# Nanobody mutations against TrmB from Halolamina

The target is the sugar-specific transcriptional regulator TrmB from Halolamina, possibly a single domain of it.

Target sequence: MSMAHDPRGPSNIEPEVFEALWRLYRSGETDLLDGGVPTPRLARELGRTRKTVYGVLQRLEAQGVVTQVHGAAPENYRARLSWAPVALLNGGEER

Starting nanobody (VHH): EVQLVESGGGVVQPGGSLRLSCVASRIDVSRSAMAWYRQTPGNQRDWLATIFPSGSTYYADSVKGRFTVSRDNAKNTVYLQMNSLRPEDTALYYCRDFYHDYWGQGTLVTVSS

Numbering runs sequentially along each chain, with no antibody scheme. The site is mostly helical, including target Pro15, Phe18, Glu19, Trp22, Arg26, Ala87 and Leu88. The nanobody meets it with CDR2, CDR3, Ala33 of CDR1 and framework residues such as Trp47.

All structures and binding effects here come from computation, not experiment. Each step mutates the parent sequence, the best nanobody so far, and is compared with it.

## Step 1: F52V and Y59S

In CDR2, Phe52 packs against target Phe18, Glu19 and Trp22, while the backbone of Tyr59 hydrogen-bonds to target Arg26. The variant ranks far lower and has no reliable pose. Valine probably cannot cover the same surface, though either mutation could be responsible.

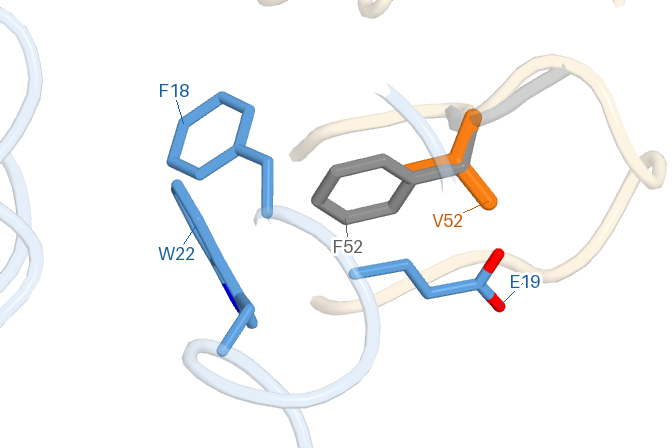
F52V on the parent's pose near target Phe18, Glu19 and Trp22, with the old side chain gray, the new one orange and target residues blue. Each close-up shows one of several predicted models, with close polar atoms joined by dashes; some don't hold up in repeat predictions, and the text doesn't count them.

## Step 2: F52D and H100R

Phe52, which lies against target Phe18, Glu19 and Trp22, becomes an acid, and CDR3 His100, with no steady contact, becomes arginine. This is a much poorer predicted binder, with no trustworthy placement. A carboxylate likely sits badly between aromatic rings and another acid.

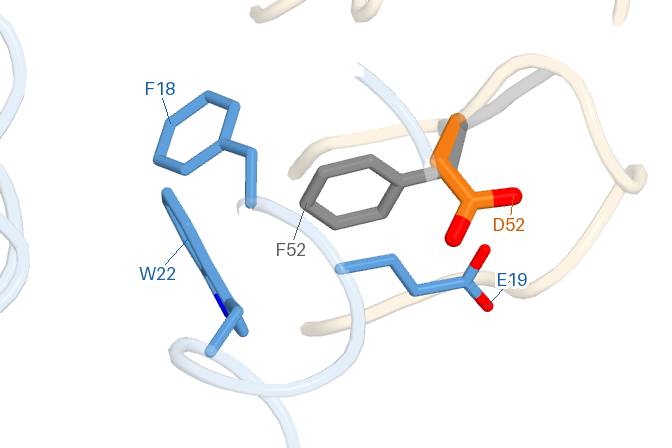
F52D overlaid on the parent's pose, with target Phe18, Glu19 and Trp22.

## Step 3: R26K and Y99V

The nanobody's own Arg26, in CDR1, has no steady contact. CDR3 Tyr99 rests on target Pro10, Pro15 and Phe18. The pair is inferior by the score. Lys26 makes no steady contact either, and Val99 reaches only Pro15, so lost ring packing is the likely cost.

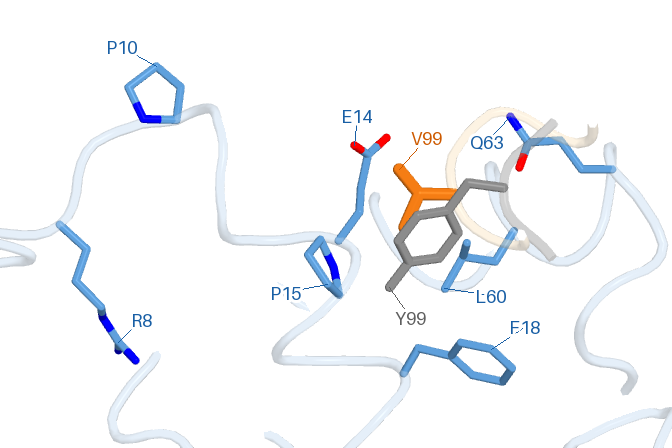
Y99V among target residues including Pro10, Pro15 and Phe18.

## Step 4: Y58V

CDR2 Tyr58 leans on target Trp22. With valine here, the design ranks far lower, and its pose is uncertain. A short, branched, nonpolar side chain seems to give up the tyrosine's packing while offering nothing in exchange.

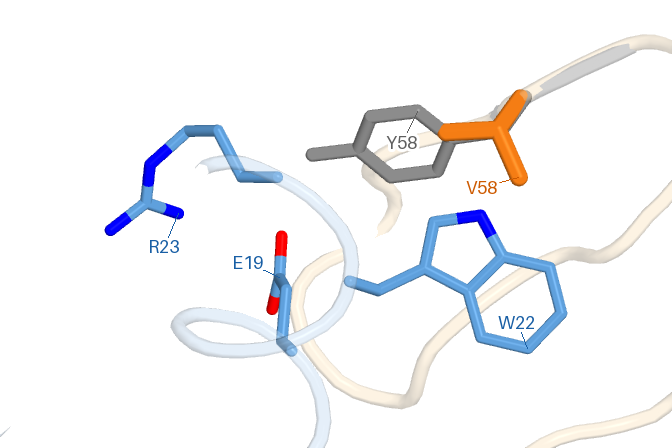
Y58V placed on the parent's pose near target Glu19, Trp22 and Arg23.

## Step 5: S54G and Y59W

CDR2 Ser54 hydrogen-bonds to target Glu19, and Tyr59 binds target Arg26 through its backbone. The result is far inferior by the score and cannot be placed confidently. Glycine lacks the hydroxyl and may loosen the loop, but the tryptophan could also be at fault.

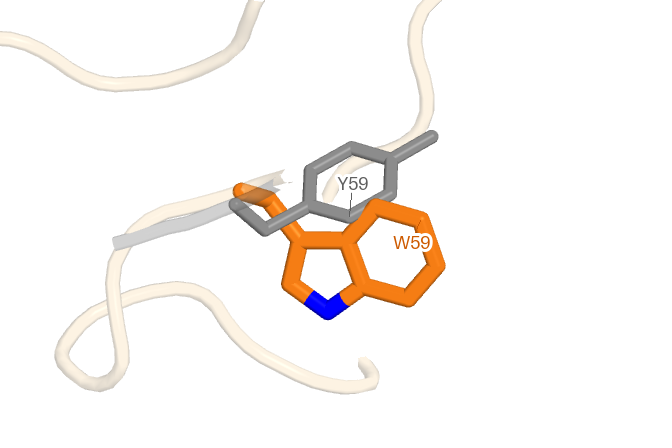
Y59W on the parent's pose, with no target residue close enough to draw.

## Step 6: R26Y and Y99F

Nanobody Arg26, without a steady contact, becomes tyrosine. Tyr99, against target Pro10, Pro15 and Phe18, loses its hydroxyl. The variant ranks far higher and becomes the parent sequence.

Phe99 keeps target Pro15 and Phe18 and trades Pro10 for Leu60. A plain ring may suit this nonpolar patch, where a hydroxyl would have to shed water. Tyr26 has no steady contact, yet an indirect contribution remains possible.

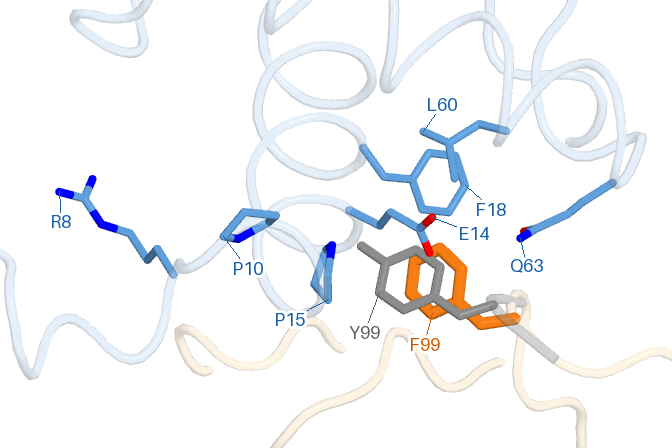
Y99F with target residues including Pro10, Pro15, Phe18 and Leu60.

## Step 7: T50S and F52L

Both CDR2 residues shrink: Thr50 touches target Trp22, and Phe52 spans target Phe18, Glu19 and Trp22. The design is a far poorer predicted binder, without a dependable pose. Trimming both probably leaves Trp22 poorly covered, even though leucine is hydrophobic.

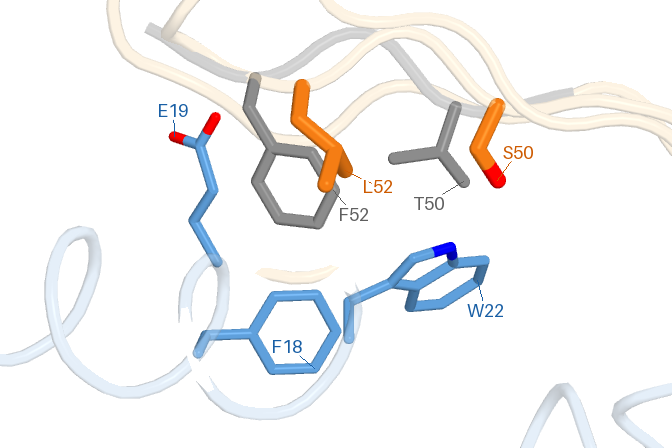
F52L and T50S near target Phe18, Glu19 and Trp22.

## Step 8: F99Y and D101N

Phe99, on target Pro15, Phe18 and Leu60, regains its hydroxyl, and CDR3 Asp101, with no steady contact, loses its charge. The variant ranks lower. Tyr99 keeps the same partners and Asn101 only grazes target Gln63, so the contacts explain little. The result fits a preference for phenylalanine at 99 without isolating it.

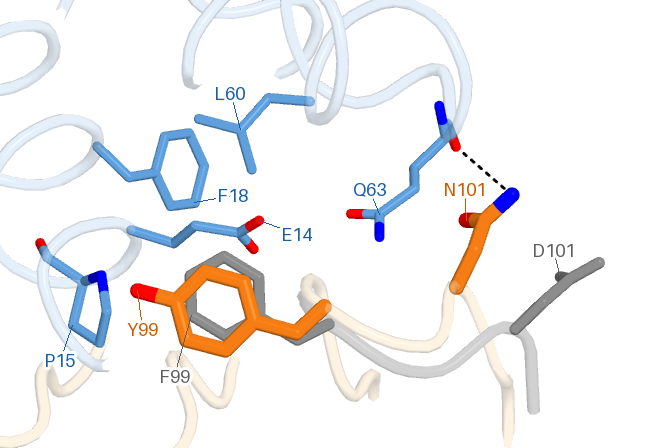
F99Y and D101N near target Pro15, Phe18, Leu60 and Gln63.

## Step 9: Y58P and F98V

Tyr58 now contacts target Trp22 and Arg23, and CDR3 Phe98 sits among target Phe18, Trp22, Val65 and Ala87. Replacing both is far inferior by the score and leaves the pose unresolved. Proline may distort the strand after the CDR2 turn, and valine may be too short for the hydrophobic patch.

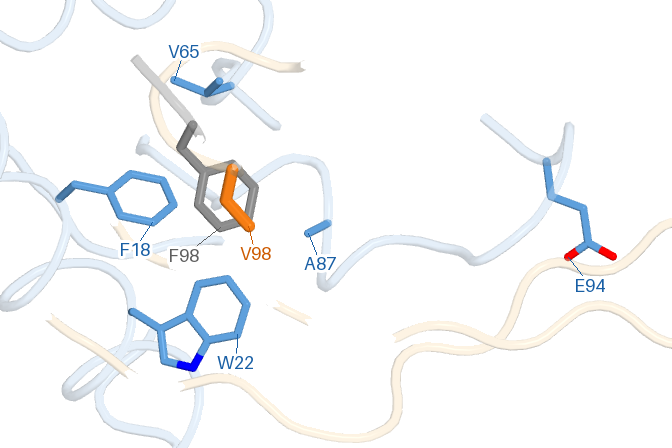
F98V with target Phe18, Trp22, Val65, Ala87 and Glu94.

## Step 10: F52M and Y58M

Methionine replaces Phe52, on target Phe18, Glu19 and Trp22, and Tyr58, on target Trp22 and Arg23. The design ranks far lower.

The pose shifts, putting Met52 on target Pro15, Phe18 and Glu19, and Met58 on Phe18, Glu19 and Trp22. Nanobody Arg96 and Phe99 find new partners, but Ala33 loses target Phe18 and Tyr37 loses target Glu94. Flexible chains may fail to hold the original arrangement.

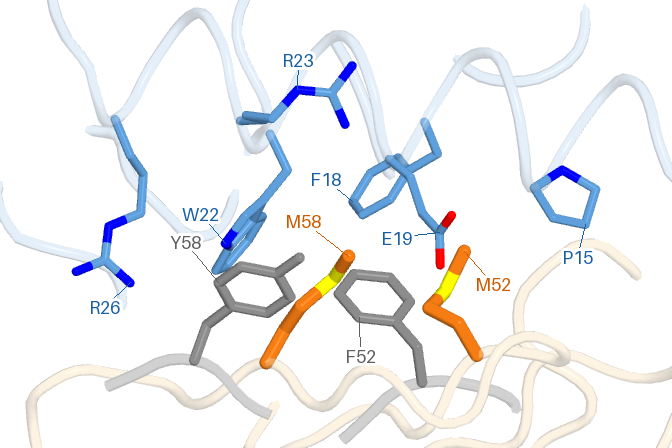
F52M and Y58M with target Pro15, Phe18, Glu19, Trp22, Arg23 and Arg26.

## Step 11: F52I and S54K

Phe52 packs around target Phe18, Glu19 and Trp22, and Ser54 hydrogen-bonds to that same glutamate. The double mutant is a much poorer predicted binder, and no convincing pose emerges. Lysine could in principle pair with Glu19, but any such benefit seems too small to offset losing the ring and the short hydrogen-bond donor.

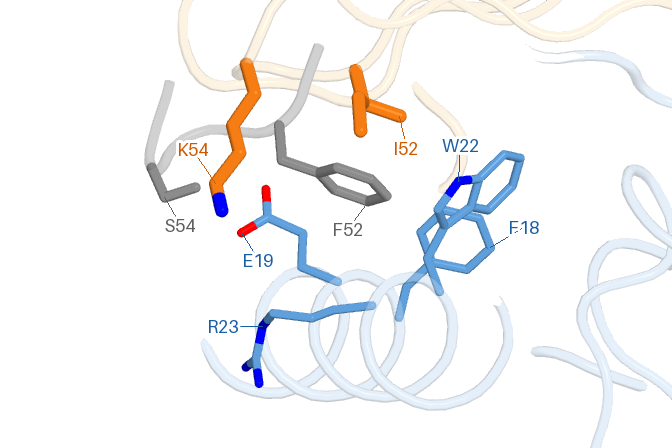
F52I and S54K near target Phe18, Glu19, Trp22 and Arg23.

## Step 12: Y59W and R96S

Tyr59 has its backbone bond to target Arg26, and CDR3 Arg96 forms a salt bridge with target Glu94. This variant ranks far lower, with an unreliable pose. Serine cannot make the bridge, but Y59W also appeared in step 5 and may share the blame.

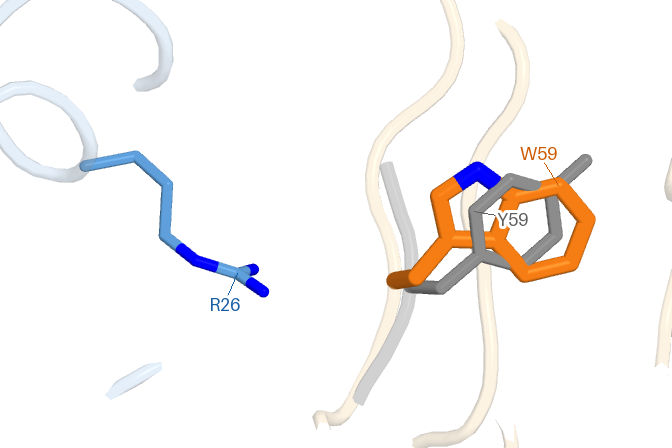
Y59W overlaid on the parent's pose near target Arg26.

## Step 13: T50A

Thr50 touches target Trp22. Alanine here is inferior by the score. It makes no steady contact, and nanobody Tyr37 and Arg96 let go of target Glu94. New contacts from Tyr58 to target Glu19 and from Phe99 to target Val65 do not compensate. Threonine's modest bulk probably helps seat the nanobody against Trp22.

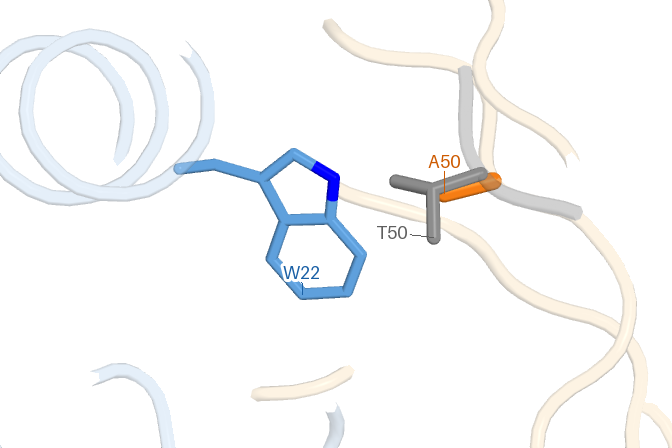
T50A beside target Trp22.

## Step 14: R31K and F98Y

CDR1 Arg31 brushes target Asn12 and Pro15, while Phe98 contacts target Phe18, Trp22, Val65 and Ala87. The outcome is a poorer predicted binder. Lys31 brushes only Pro15, and Tyr98 loses Ala87. The added hydroxyl may fit this nonpolar patch badly, though the mutations are not separated.

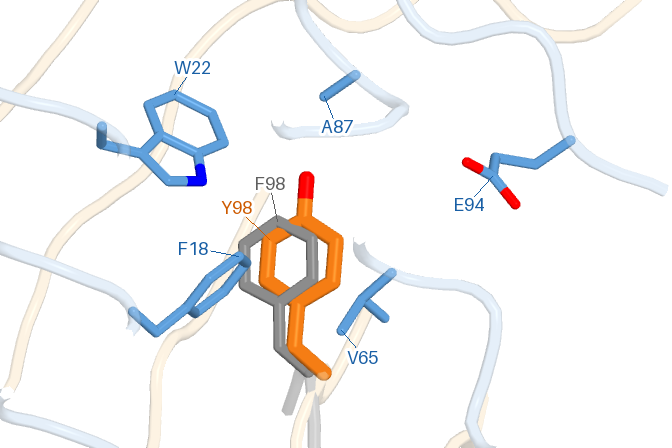
F98Y with target Phe18, Trp22, Val65, Ala87 and Glu94.

## Step 15: F52R and R96H

Arginine replaces Phe52 against target Phe18, Glu19 and Trp22, and histidine replaces Arg96, the salt-bridge partner of target Glu94. By the score the variant is far inferior, and its placement is uncertain. A charge at 52 likely spoils the packing, while the shorter, mostly neutral histidine is unlikely to keep the bridge.

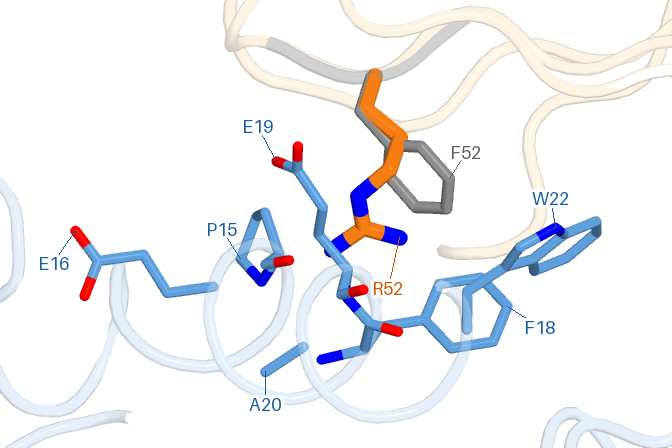
F52R on the parent's pose near target Pro15, Phe18, Glu19 and Trp22.

## Step 16: F52Y

This mutation only adds a hydroxyl to the ring that meets target Phe18, Glu19 and Trp22. The design ranks far lower and has no credible pose. Aromatic character alone is evidently not enough, perhaps because the hydroxyl finds neither room nor a partner.

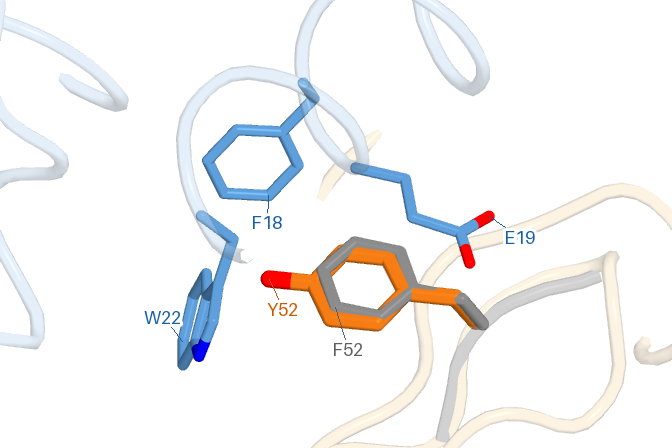
F52Y overlaid on the parent's pose, with target Phe18, Glu19 and Trp22.

## Step 17: Y58D

Tyr58, lying against target Trp22 and Arg23, becomes a small acid. The variant is a better predicted binder and takes over as the parent sequence.

Asp58 hydrogen-bonds to target Trp22, forms a salt bridge with target Arg26 and packs against both. These polar interactions probably more than repay the lost ring. Valine, proline and methionine could not supply them.

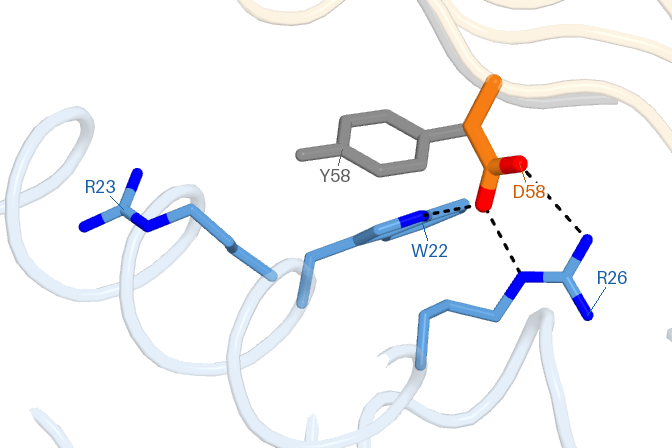
Y58D with target Trp22, Arg23 and Arg26.

## Step 18: F98L and H100N

Phe98 touches target Phe18, Trp22, Val65 and Ala87, and His100 has no steady contact. The pair ranks higher, and both mutations enter the parent sequence.

Leu98 keeps all those partners except Val65, and Asn100 makes no steady contact. The pose shifts: nanobody Tyr37 leaves target Glu94 to hydrogen-bond with the Ala87 backbone, Gln44 meets target Asn90, and Arg96 bonds to the target Gly92 backbone. Asp58 keeps its salt bridge but no longer packs against target Arg26. The smaller leucine may allow this reseating, although neither mutation is tested alone.

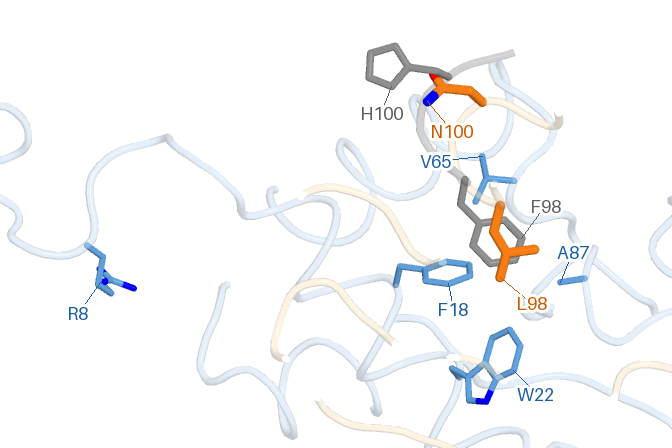
F98L and H100N with target Arg8, Phe18, Trp22, Val65 and Ala87.

## Step 19: F52Y and F99N

Phe52 lies on target Phe18, Glu19 and Trp22, and Phe99 on target Pro15 and Phe18. Making both more polar gives a far poorer predicted binder with no settled pose. F52Y was already costly alone, and asparagine probably removes useful nonpolar packing as well.

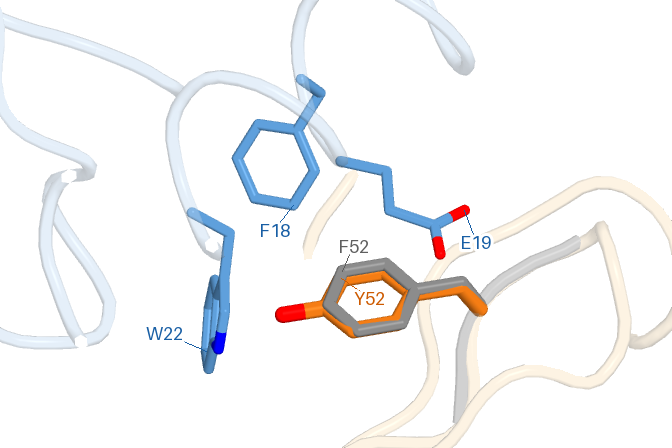
F52Y placed on the parent's pose near target Phe18, Glu19 and Trp22.

## The best design

The step 18 design is best overall, carrying R26Y, Y58D, F98L, Y99F and H100N. It ranks far higher than the start, and its interface is predicted with confidence.

Final sequence: EVQLVESGGGVVQPGGSLRLSCVASYIDVSRSAMAWYRQTPGNQRDWLATIFPSGSTDYADSVKGRFTVSRDNAKNTVYLQMNSLRPEDTALYYCRDLFNDYWGQGTLVTVSS

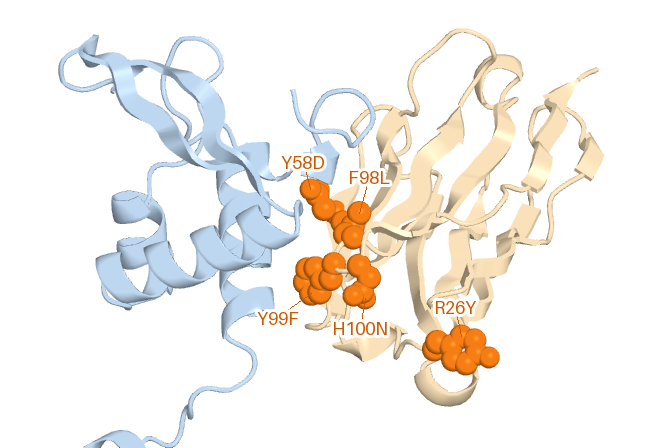
The final complex, with the target pale blue, the nanobody pale orange and side chains that differ from the start as orange spheres.

## What this target wants

The predictions favor close nonpolar packing around target Phe18 and Trp22. Nanobody Phe52 appears central: every variant replacing it ranks far lower, though only tyrosine is tested alone. Thr50 is preferred to alanine, and Ala33, Trp47 and Pro53 provide further packing that goes untested. In CDR3, the favored designs have leucine at 98 and phenylalanine at 99, while variants putting valine or tyrosine at either position rank lower. That evidence comes from paired mutations.

Around this core, the predictions favor short polar side chains with specific partners. Asp58, the clearest isolated gain, engages target Trp22 and Arg26. Ser54 and Ser56 hydrogen-bond to target Glu19, and the Tyr59 backbone to target Arg26. Nanobody Tyr37, Gln44 and Arg96 hold the target's stretch from Ala87 to Gly92. Tyr26 and Asn100 accompany gains but have no steady contact to explain them.

The changes to avoid, on these predictions, are replacing Phe52, putting valine at 58, trimming Thr50 and adding polar groups at 98 or 99. Variants altering Ser54, Tyr59 or Arg96 also fare badly, but always alongside a second mutation.